The site on this AbrB family transcriptional regulator from Oscillospiraceae posed a problem of mixed chemistry. Acidic side chains lay among exposed aromatic and aliphatic ones, so an antibody Fv had to cover the greasy surface without burying unpartnered charges.

Target: MKHKIIDLTEPDNGCEGYQEGEEPTVTLTLDDGRRILVPDMTAYKMGWDTGAEISDEDIEKYTREA

Starting Fv: VH: QVQLVESGGGLVKPGGSLRLSCAASGFTLSNFLMTWIRQAPGQGLEWVSYIIAVDDETYYADSVKGRFTISRDNAKNSLFLQMNSLRVEDTAVYYCARNIRFYSPDVWGQGTTVTVSS VL: DIQMTQSPSSLSASVGDRVTITCRASQSVRRYLNWYQQKPGKAPKLLIYAAKKLQSGVPSRFSGSGSGTDFTLTISSLQPEDFATYYCQQSDYGSPWTFGQGTRLEIK

Folding the sequences together gives this model.
Amino acid sequence: MKHKIIDLTEPDNGCEGYQEGEEPTVTLTLDDGRRILVPDMTAYKMGWDTGAEISDEDIEKYTREA
Amino acid sequence: QVQLVESGGGLVKPGGSLRLSCAASGFTLSNFLMTWIRQAPGQGLEWVSYIIAVDDETYYADSVKGRFTISRDNAKNSLFLQMNSLRVEDTAVYYCARNIRFYSPDVWGQGTTVTVSS
Amino acid sequence: DIQMTQSPSSLSASVGDRVTITCRASQSVRRYLNWYQQKPGKAPKLLIYAAKKLQSGVPSRFSGSGSGTDFTLTISSLQPEDFATYYCQQSDYGSPWTFGQGTRLEIK
């Protein structure tokens, strides 16, 4: 099943940079109301941005803990 | 403190090779999209190559495809650009840069100069 | 490939002036548009990312606007340290990243 992405936002600390070893992430807001964290470079490569779709398989595979 | 330092530039004849290095400190290089950008004397900026952390996929400008290879060594926290079959038009300052926040180069090195001439 | 065209190629302005530089992409780059400042002998400095977002440590007199194909960098009140060359650059996935040709801003 696929969900539409209605927004993509950077995390709260995006302006201050990242700690050593920290993986860059973005927040996807889905059409079902969920807000999920995914790797920034995965979203870029997969085209996950406003108006695109993300599958349940990809959500399970790539979602990171907040 | 986040820093990038390029090295390996120099004078080389057309058809020769050089290997540029970019050492990272203050962050784990393999977590980021990394780029090489160059600037010929008196000219604008030209993107050369990038490497994506996911699956290490690489991309090149048409002007360097088949001649340049971007790579990284996670143990050394370093990015490399192997430049083969160099041409006079490859003469430039070469910068490495870390890309973050919507794929914007937020940290740049000081640059290393490559001069290709007879 | 996505061509980036900046306008103007150069301009002269006085301290205190409002300056506007435009950048046009040959196809949509969505929000993946960056602006840089470069002074002679130095690496470029990121000013604006994602078309509109101000990079940390950049003065608030700099702002970006636009989306898709038409983008603008504005300096609301020019300062002596703002005389430099400015570049736009698209970073959309799947094609070569490209820069505009640059806009040289000189003191009048």
């Amino acid at each position: 099943m696929k969900h539409k992405i209605i927004d993509l936002t950077e995390p709260d600390n995006g302006c201050e940079g990242y700690q050593e070893g920290e993986e860059p992430t973005v927040t996807l807001t889905l059409d079902d109301g969920r807000r999920i964290l995914v790797p920034d470079m995965t979203a870029y490569k997969m085209g996950w941005d406003t108006g695109a779709e993300i599958s349940d398989e990809d959500i399970e595979k790539y979602t990171r803990e907040a | 403190q986040v820093q990038l330092v390029e090295s390996g530039g120099g004078l080389v004849k057309p058809g020769g090779s050089l290997r540029l290095s970019c050492a990272a400190s203050g962050f784990t290089l393999s977590n980021f999209l990394m780029t090489w950008i160059r600037q010929a004397p008196g000219q604008g900026l030209e993107w050369v190559s990038y490497i994506i952390a996911v699956d290490d996929e690489t991309y090149y400008a048409d002007s360097v495809k088949g001649r340049f290879t971007i790579s990284r060594d996670n143990a050394k926290n370093s990015l490399f650009l192997q430049m083969n079959s160099l041409r006079v038009e490859d003469t430039a300052v070469y910068y490495c840069a870390r890309n973050i926040r919507f794929y914007s180069p937020d940290v740049w090195g000081q640059g290393t100069t490559v001069t290709v001439s007879s | 490939d996505i061509q980036m065209t900046q306008s103007p190629s150069s301009l002269s302005a006085s301290v205190g002036d409002r300056v506007t530089i435009t950048c046009r992409a040959s196809q949509s780059v969505r929000r993946y548009l960056n602006w840089y400042q470069q002074k002679p002998g130095k690496a470029p400095k990121l000013l604006i990312y994602a078309a509109k977002k101000l990079q940390s440590g950049v003065p608030s007199r700099f702002s970006g606007s636009g989306s898709g194909t038409d983008f603008t960098l504005t300096i609301s009140s020019l300062q002596p340290e703002d005389f430099a060359t400015y570049y736009c650059q698209q970073s959309d996935y799947g094609s070569p990243w490209t820069f505009g040709q640059g806009t040289r801003l000189e003191i009048k």

Structures and changes in binding were all predicted, never measured. H: and L: mark the binder's heavy and light chains, each numbered sequentially, and unprefixed residues are the target's. The template is the best design at each point.

## Design 1

Phenylalanine went in place of H:Tyr103, proline of L:Arg31, alanine of L:Tyr49 and threonine of L:Asp92. H:Tyr103 had hydrogen-bonded to Asp40 and the Met41 backbone and leaned on Tyr44, which L:Asp92 grazed. L:Arg31 had held Asp49 and the Leu8 backbone, and L:Tyr49 held Glu10.

Binding was expected to decrease relative to the template. No reliable pose emerged, though losing several polar partners at once was a plausible cause.

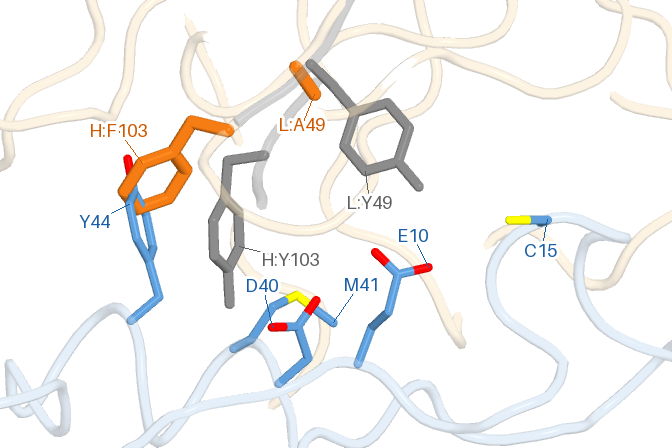
Swaps H:Tyr103Phe and L:Tyr49Ala on the template's pose near Glu10, Asp40 and Tyr44, with old side chains gray, new ones orange and the target blue. Only one of the repeated predictions is pictured each time, with dashes for its possible hydrogen bonds; a bond that most other predictions lack is treated as absent in the text.

## Design 2

Histidine went in place of H:Phe32, which had rested on Tyr18 and Pro24. Glutamates replaced H:Leu33, against Met41 and Tyr44, and L:Tyr93, against Tyr44 and Lys45.

This was a weaker predicted binder than the template. Its placement was uncertain, but charges probably suited the nonpolar patch poorly.

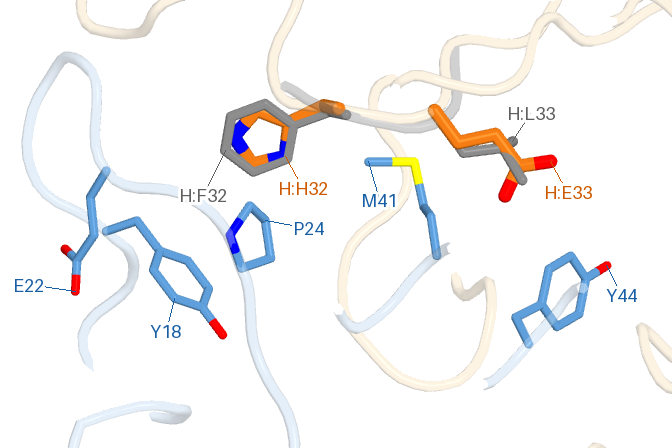
H:Phe32His and H:Leu33Glu on the template's pose, near Tyr18, Pro24, Met41 and Tyr44.

## Design 3

Phenylalanine again went in place of H:Tyr103, beside Asp40. Histidine replaced L:Arg31 at Asp49, methionine L:Tyr49 at Glu10, and serine L:Tyr93 at Tyr44 and Lys45.

Built from the template, it was computed to be the weaker binder. It did not dock convincingly, perhaps because the same acids again lost their partners.

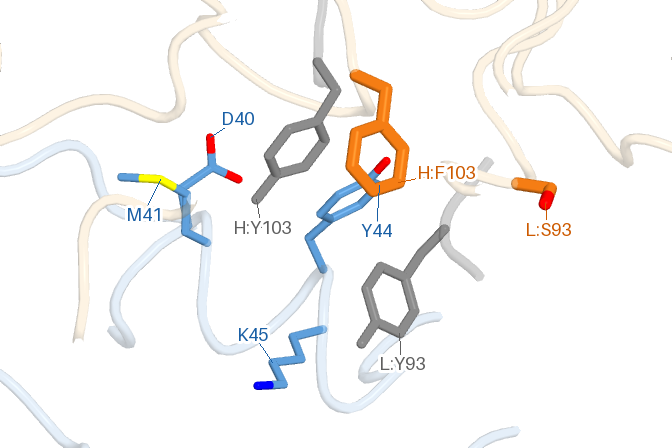
H:Tyr103Phe and L:Tyr93Ser on the template's pose, near Asp40, Met41, Tyr44 and Lys45.

## Design 4

Alanine went in place of H:Phe32, phenylalanine of H:Tyr50, threonine of H:Asp55 and lysine of L:Arg31. The aromatics had covered Pro24 and brushed Tyr44, respectively, and the charged residues had paired with Lys45 and Asp49.

One would expect this design to bind more weakly than the template. Without a dependable pose, no swap could be singled out, although lysine keeps arginine's charge with less hydrogen-bonding capacity.

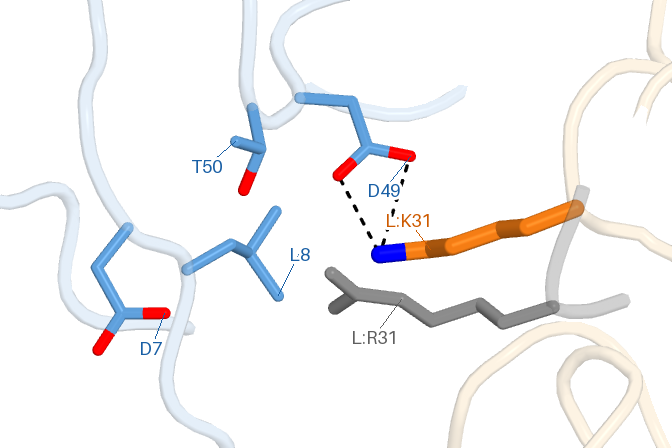
L:Arg31Lys near Asp7, Leu8 and Asp49.

## Design 5

Asparagine went in place of H:Asp55, which had formed a salt bridge with Lys45.

The model suggested that affinity stayed about where it was, and the template was kept. The asparagine found no lasting partner, and the pose shifted, taking H:Phe32 off Tyr18 and Pro24 and bringing H:Asn31 onto Tyr18. The salt bridge seemed dispensable.

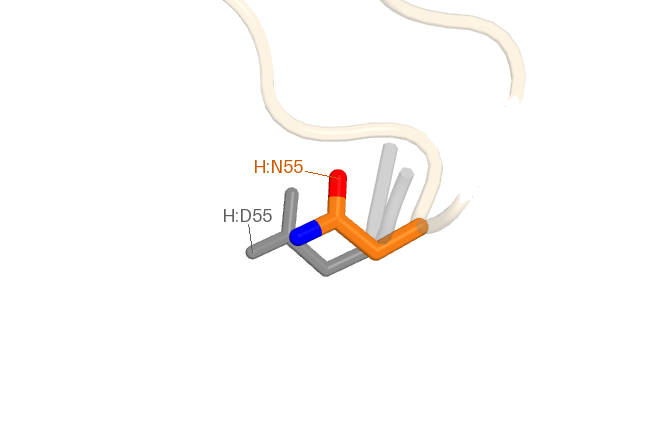
H:Asp55Asn, with the old binder laid onto the new pose and no target residue near enough to draw.

## Design 6

Leucine went in place of H:Ile52, which had touched Met41, and of H:Tyr103, which had engaged Asp40, Met41 and Tyr44. Glutamate replaced H:Asp55 opposite Lys45.

Predicted binding fell relative to the template. The complex was too uncertain to show why.

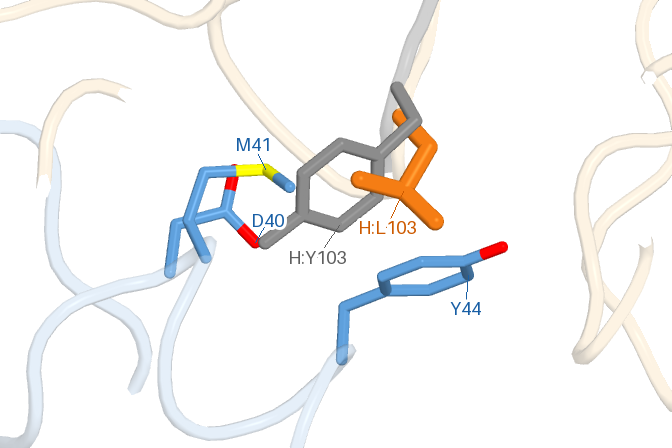
H:Tyr103Leu near Asp40, Met41 and Tyr44.

## Design 7

Glycine went in place of H:Tyr103 alone, removing the side chain that had lain against Asp40, Met41 and Tyr44.

This was a far stronger predicted binder and became the template. The glycine only skimmed Tyr44, but L:Trp97 settled against that ring, H:Val54 reached Lys45 and L:Lys53 met Glu10. L:Arg30 lost Asp49, and L:Arg31 lost the Leu8 backbone.

I inferred that the tyrosine, for all its contacts, had crowded the interface, or that glycine let the loop bend more favorably. Phenylalanine and leucine would have offered less relief, though neither was tested alone.

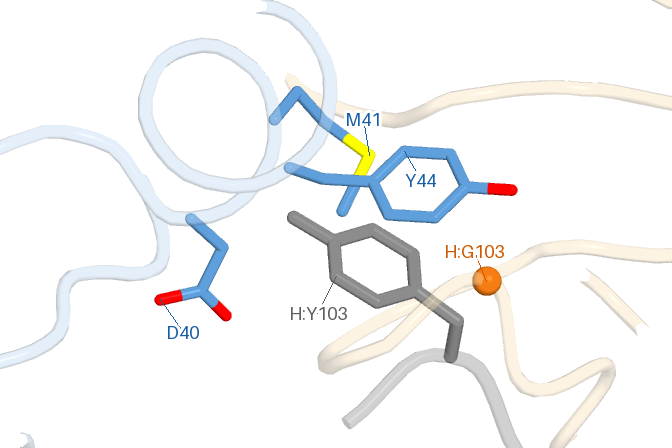
H:Tyr103Gly near Asp40, Met41 and Tyr44.

## Design 8

Tyrosine went in place of H:Arg101, which had engaged Glu10, Tyr18 and Asp40. Methionine replaced H:Leu33 at Met41 and Tyr44, threonine H:Asn99 near Met41, and valine L:Tyr93 at Tyr44 and Lys45.

Against its template, this was computed to be the stronger binder, and all four swaps were carried forward. H:Tyr101 gave up arginine's salt bridge to Glu10 but spread over Pro11, Pro24 and Val26, hydrogen-bonding to Tyr18 and, through its backbone, to Asp40. The methionine kept leucine's contacts, the valine kept Tyr44, and the threonine made none that persisted. A ring plausibly suited this partly nonpolar surface, although no swap was isolated.

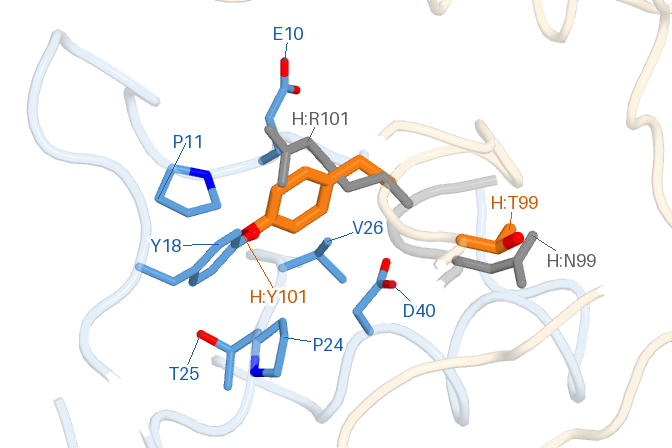
H:Arg101Tyr and H:Asn99Thr near Glu10, Pro11, Tyr18, Pro24, Val26 and Asp40.

## Design 9

Serine went in place of H:Tyr101, with its spread from Pro11 to Val26. Aspartate replaced H:Asn31, which had bonded to the Gly21 and Glu22 backbone, and glycine replaced L:Arg31, which held Asp49 and, once more, Leu8.

One would expect much weaker binding than the template's. No trustworthy pose remained. Stripping two large side chains while adding negative charge beside an acidic loop probably all counted.

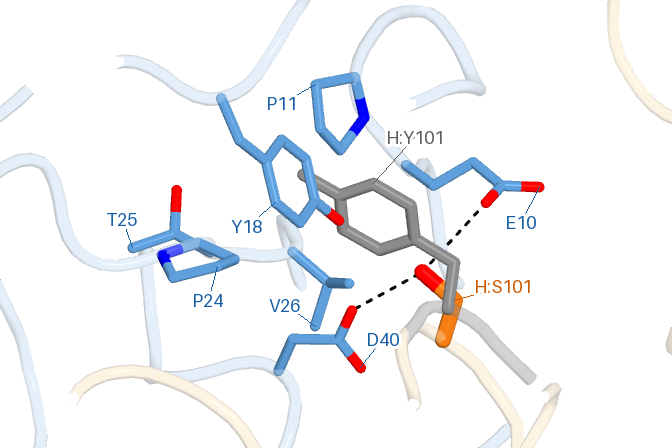
H:Tyr101Ser near Glu10, Pro11, Tyr18, Pro24 and Val26.

## Design 10

Asparagine went in place of H:Gly26, glycine of L:Arg30, lysine of L:Tyr49 and arginine of L:Ser91. In order, these had grazed Glu20, paired with Asp49, held Glu10 and made a backbone hydrogen bond to Tyr44.

The model suggested far lower affinity. The lysine paired with Glu10, but the new glycine and arginine engaged nothing steadily, and the asparagine only brushed the Tyr18 loop. One new salt bridge apparently could not repay the losses.

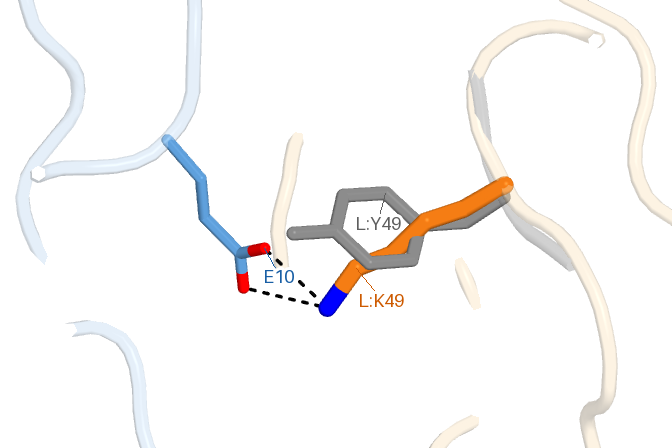
L:Tyr49Lys beside Glu10, with the old binder laid onto the new pose.

## Design 11

Methionine went in place of H:Ser30, isoleucine of H:Asn31 and tyrosine of L:Lys53. The serine had skimmed Met41, the asparagine had bonded to the Gly21 and Glu22 backbone, and the lysine had paired with Glu10.

Binding was expected to drop sharply. The isoleucine touched Pro24, while the other two found no stable contact. Nonpolar surface seemed a poor exchange for those polar bonds.

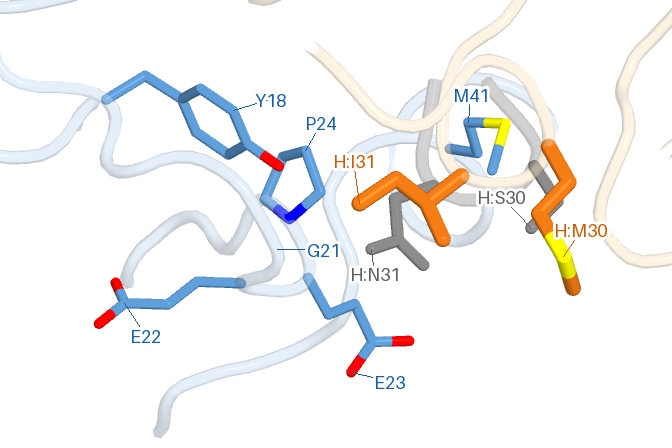
H:Asn31Ile and H:Ser30Met near Gly21, Glu22, Pro24 and Met41.

## Design 12

Arginine went in place of H:Tyr50, histidine of H:Arg98, alanine of L:Ser91 and valine of L:Trp97. H:Arg98 had had no steady target partner. H:Tyr50 had brushed Tyr44, and both light-chain residues had hydrogen-bonded to it.

This was a far weaker predicted binder, with no credible pose. Disturbing the surroundings of Tyr44 was a likely cause, though the Fv itself may also have suffered.

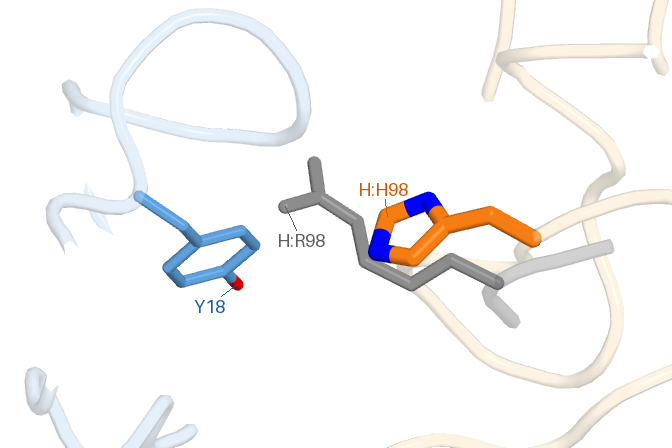
H:Arg98His near Tyr18.

## Design 13

Threonine went in place of H:Gly26, lysine of H:Glu57, phenylalanine of L:Tyr32 and proline of L:Ser56. The glutamate had paired with Lys45 and the tyrosine had hydrogen-bonded to Asp49, while the glycine and serine lay lightly against Glu20 and Asn13, respectively.

Built from the template, it was computed to be much the weaker binder. The phenylalanine kept Tyr44 but lost Asp49, the lysine lost Lys45, and the others remained peripheral. The missing hydroxyl and reversed charge were the likeliest explanations.

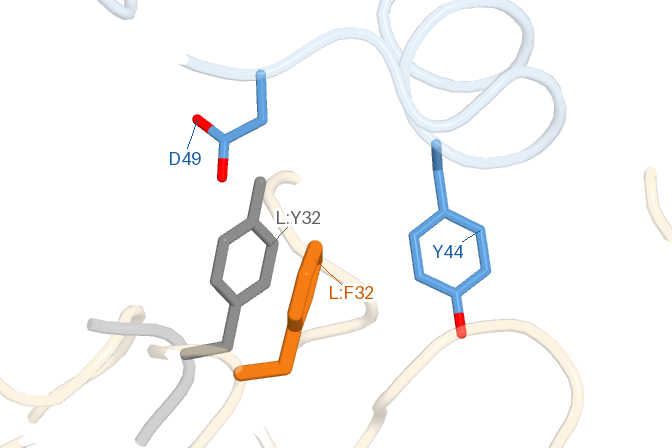
L:Tyr32Phe near Tyr44 and Asp49.

## Design 14

Histidine went in place of H:Phe32, threonine of H:Ile52 and valine of H:Ala53. The phenylalanine had rested on Pro24, the other two on Met41, and the isoleucine also on Lys45.

One would expect it to bind far more weakly. The histidine hydrogen-bonded to Tyr18, but H:Tyr101 lost its own bond there. Although the valine kept Met41, both the threonine and H:Val54 came away from it, so thinner cover over Met41 may have been responsible.

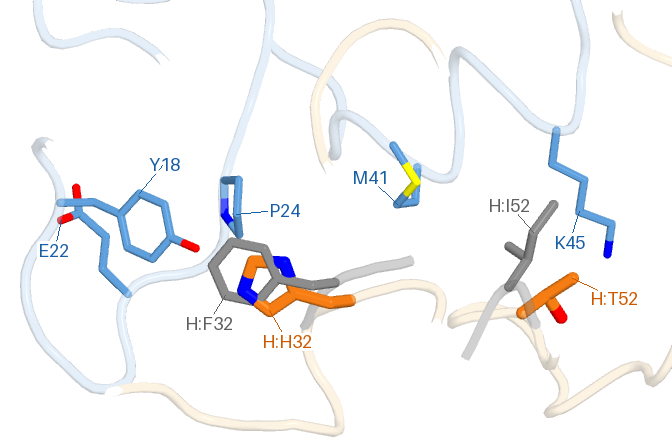
H:Phe32His and H:Ile52Thr near Tyr18, Pro24, Met41 and Lys45.

## Design 15

Phenylalanine went in place of H:Asp106, which had made no sustained target contact.

The model suggested that this left affinity far lower. The ring reached Cys15, so the contacts did not explain the result. The aspartate may have supported the base of CDR-H3.

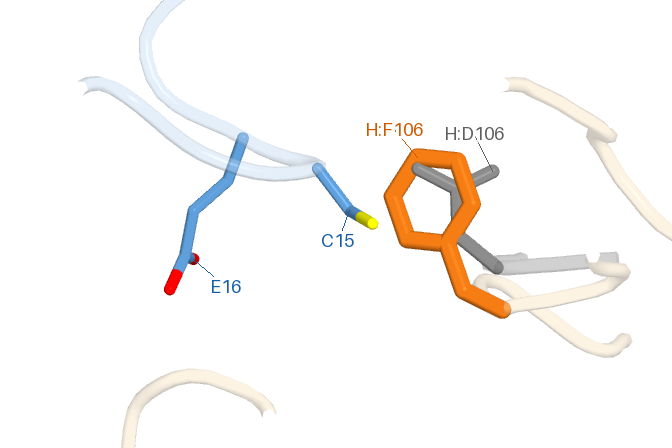
H:Asp106Phe near Cys15 and Glu16.

## Design 16

Valine went in place of H:Phe32, phenylalanine of H:Ala53 and asparagine of L:Ser56. These had rested on Pro24, touched Met41, and grazed Asn13 and Gly14, respectively.

Binding was expected to increase, and all three swaps were kept. H:Phe53 covered Met41, Thr42 and Lys45, while H:Val32 and H:Phe27 met Tyr18. L:Asn56 bonded to the Asn13 backbone and touched Glu16. Broader coverage probably outweighed the hydrogen bonds lost to Gly21 and Tyr18, though the credit could not be divided.

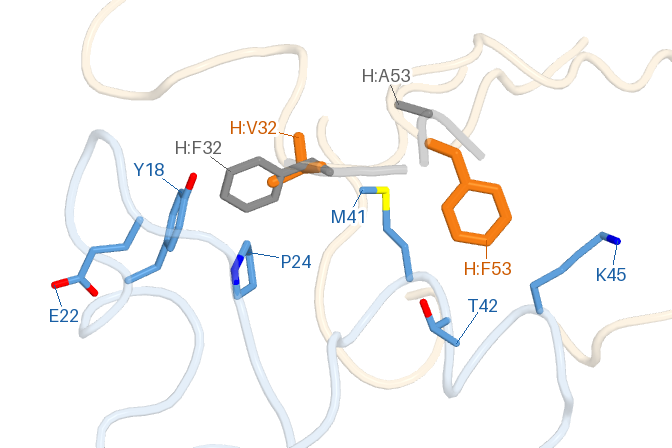
H:Phe32Val and H:Ala53Phe near Tyr18, Pro24, Met41, Thr42 and Lys45.

## What the target wanted

Design 16 was the best overall, with a confidently modelled interface and far stronger predicted binding than the start. It carried H:Val32, H:Met33, H:Phe53, H:Thr99, H:Tyr101, H:Gly103, L:Asn56 and L:Val93.

Final Fv: VH: QVQLVESGGGLVKPGGSLRLSCAASGFTLSNVMMTWIRQAPGQGLEWVSYIIFVDDETYYADSVKGRFTISRDNAKNSLFLQMNSLRVEDTAVYYCARTIYFGSPDVWGQGTTVTVSS VL: DIQMTQSPSSLSASVGDRVTITCRASQSVRRYLNWYQQKPGKAPKLLIYAAKKLQNGVPSRFSGSGSGTDFTLTISSLQPEDFATYYCQQSDVGSPWTFGQGTRLEIK

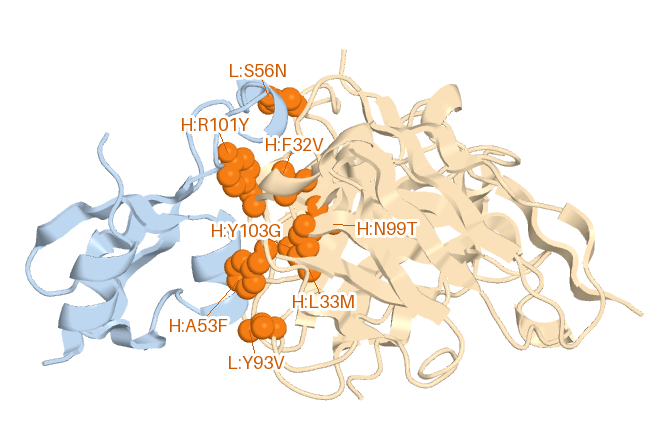
The final complex, target pale blue and binder pale orange, with side chains that differ from the start as orange spheres.

The predictions favored glycine at H:103, the only gain traced to a single swap. On evidence from combined swaps, they favored an aromatic at H:101 across Pro11, Pro24 and Val26, and nonpolar side chains at H:33, H:52 and H:53 around Met41 and Tyr44. They also favored keeping the polar partners: L:Ser91 and L:Trp97 for Tyr44, L:Tyr49 and L:Lys53 for Glu10, L:Arg31 and L:Tyr32 for Asp49, H:Glu57 for Lys45, and H:Asn31 for the Glu22 backbone.

They argued against bulk at H:103, a ring in place of H:Asp106, new charges around Tyr44, and leaving the target's acids unpartnered.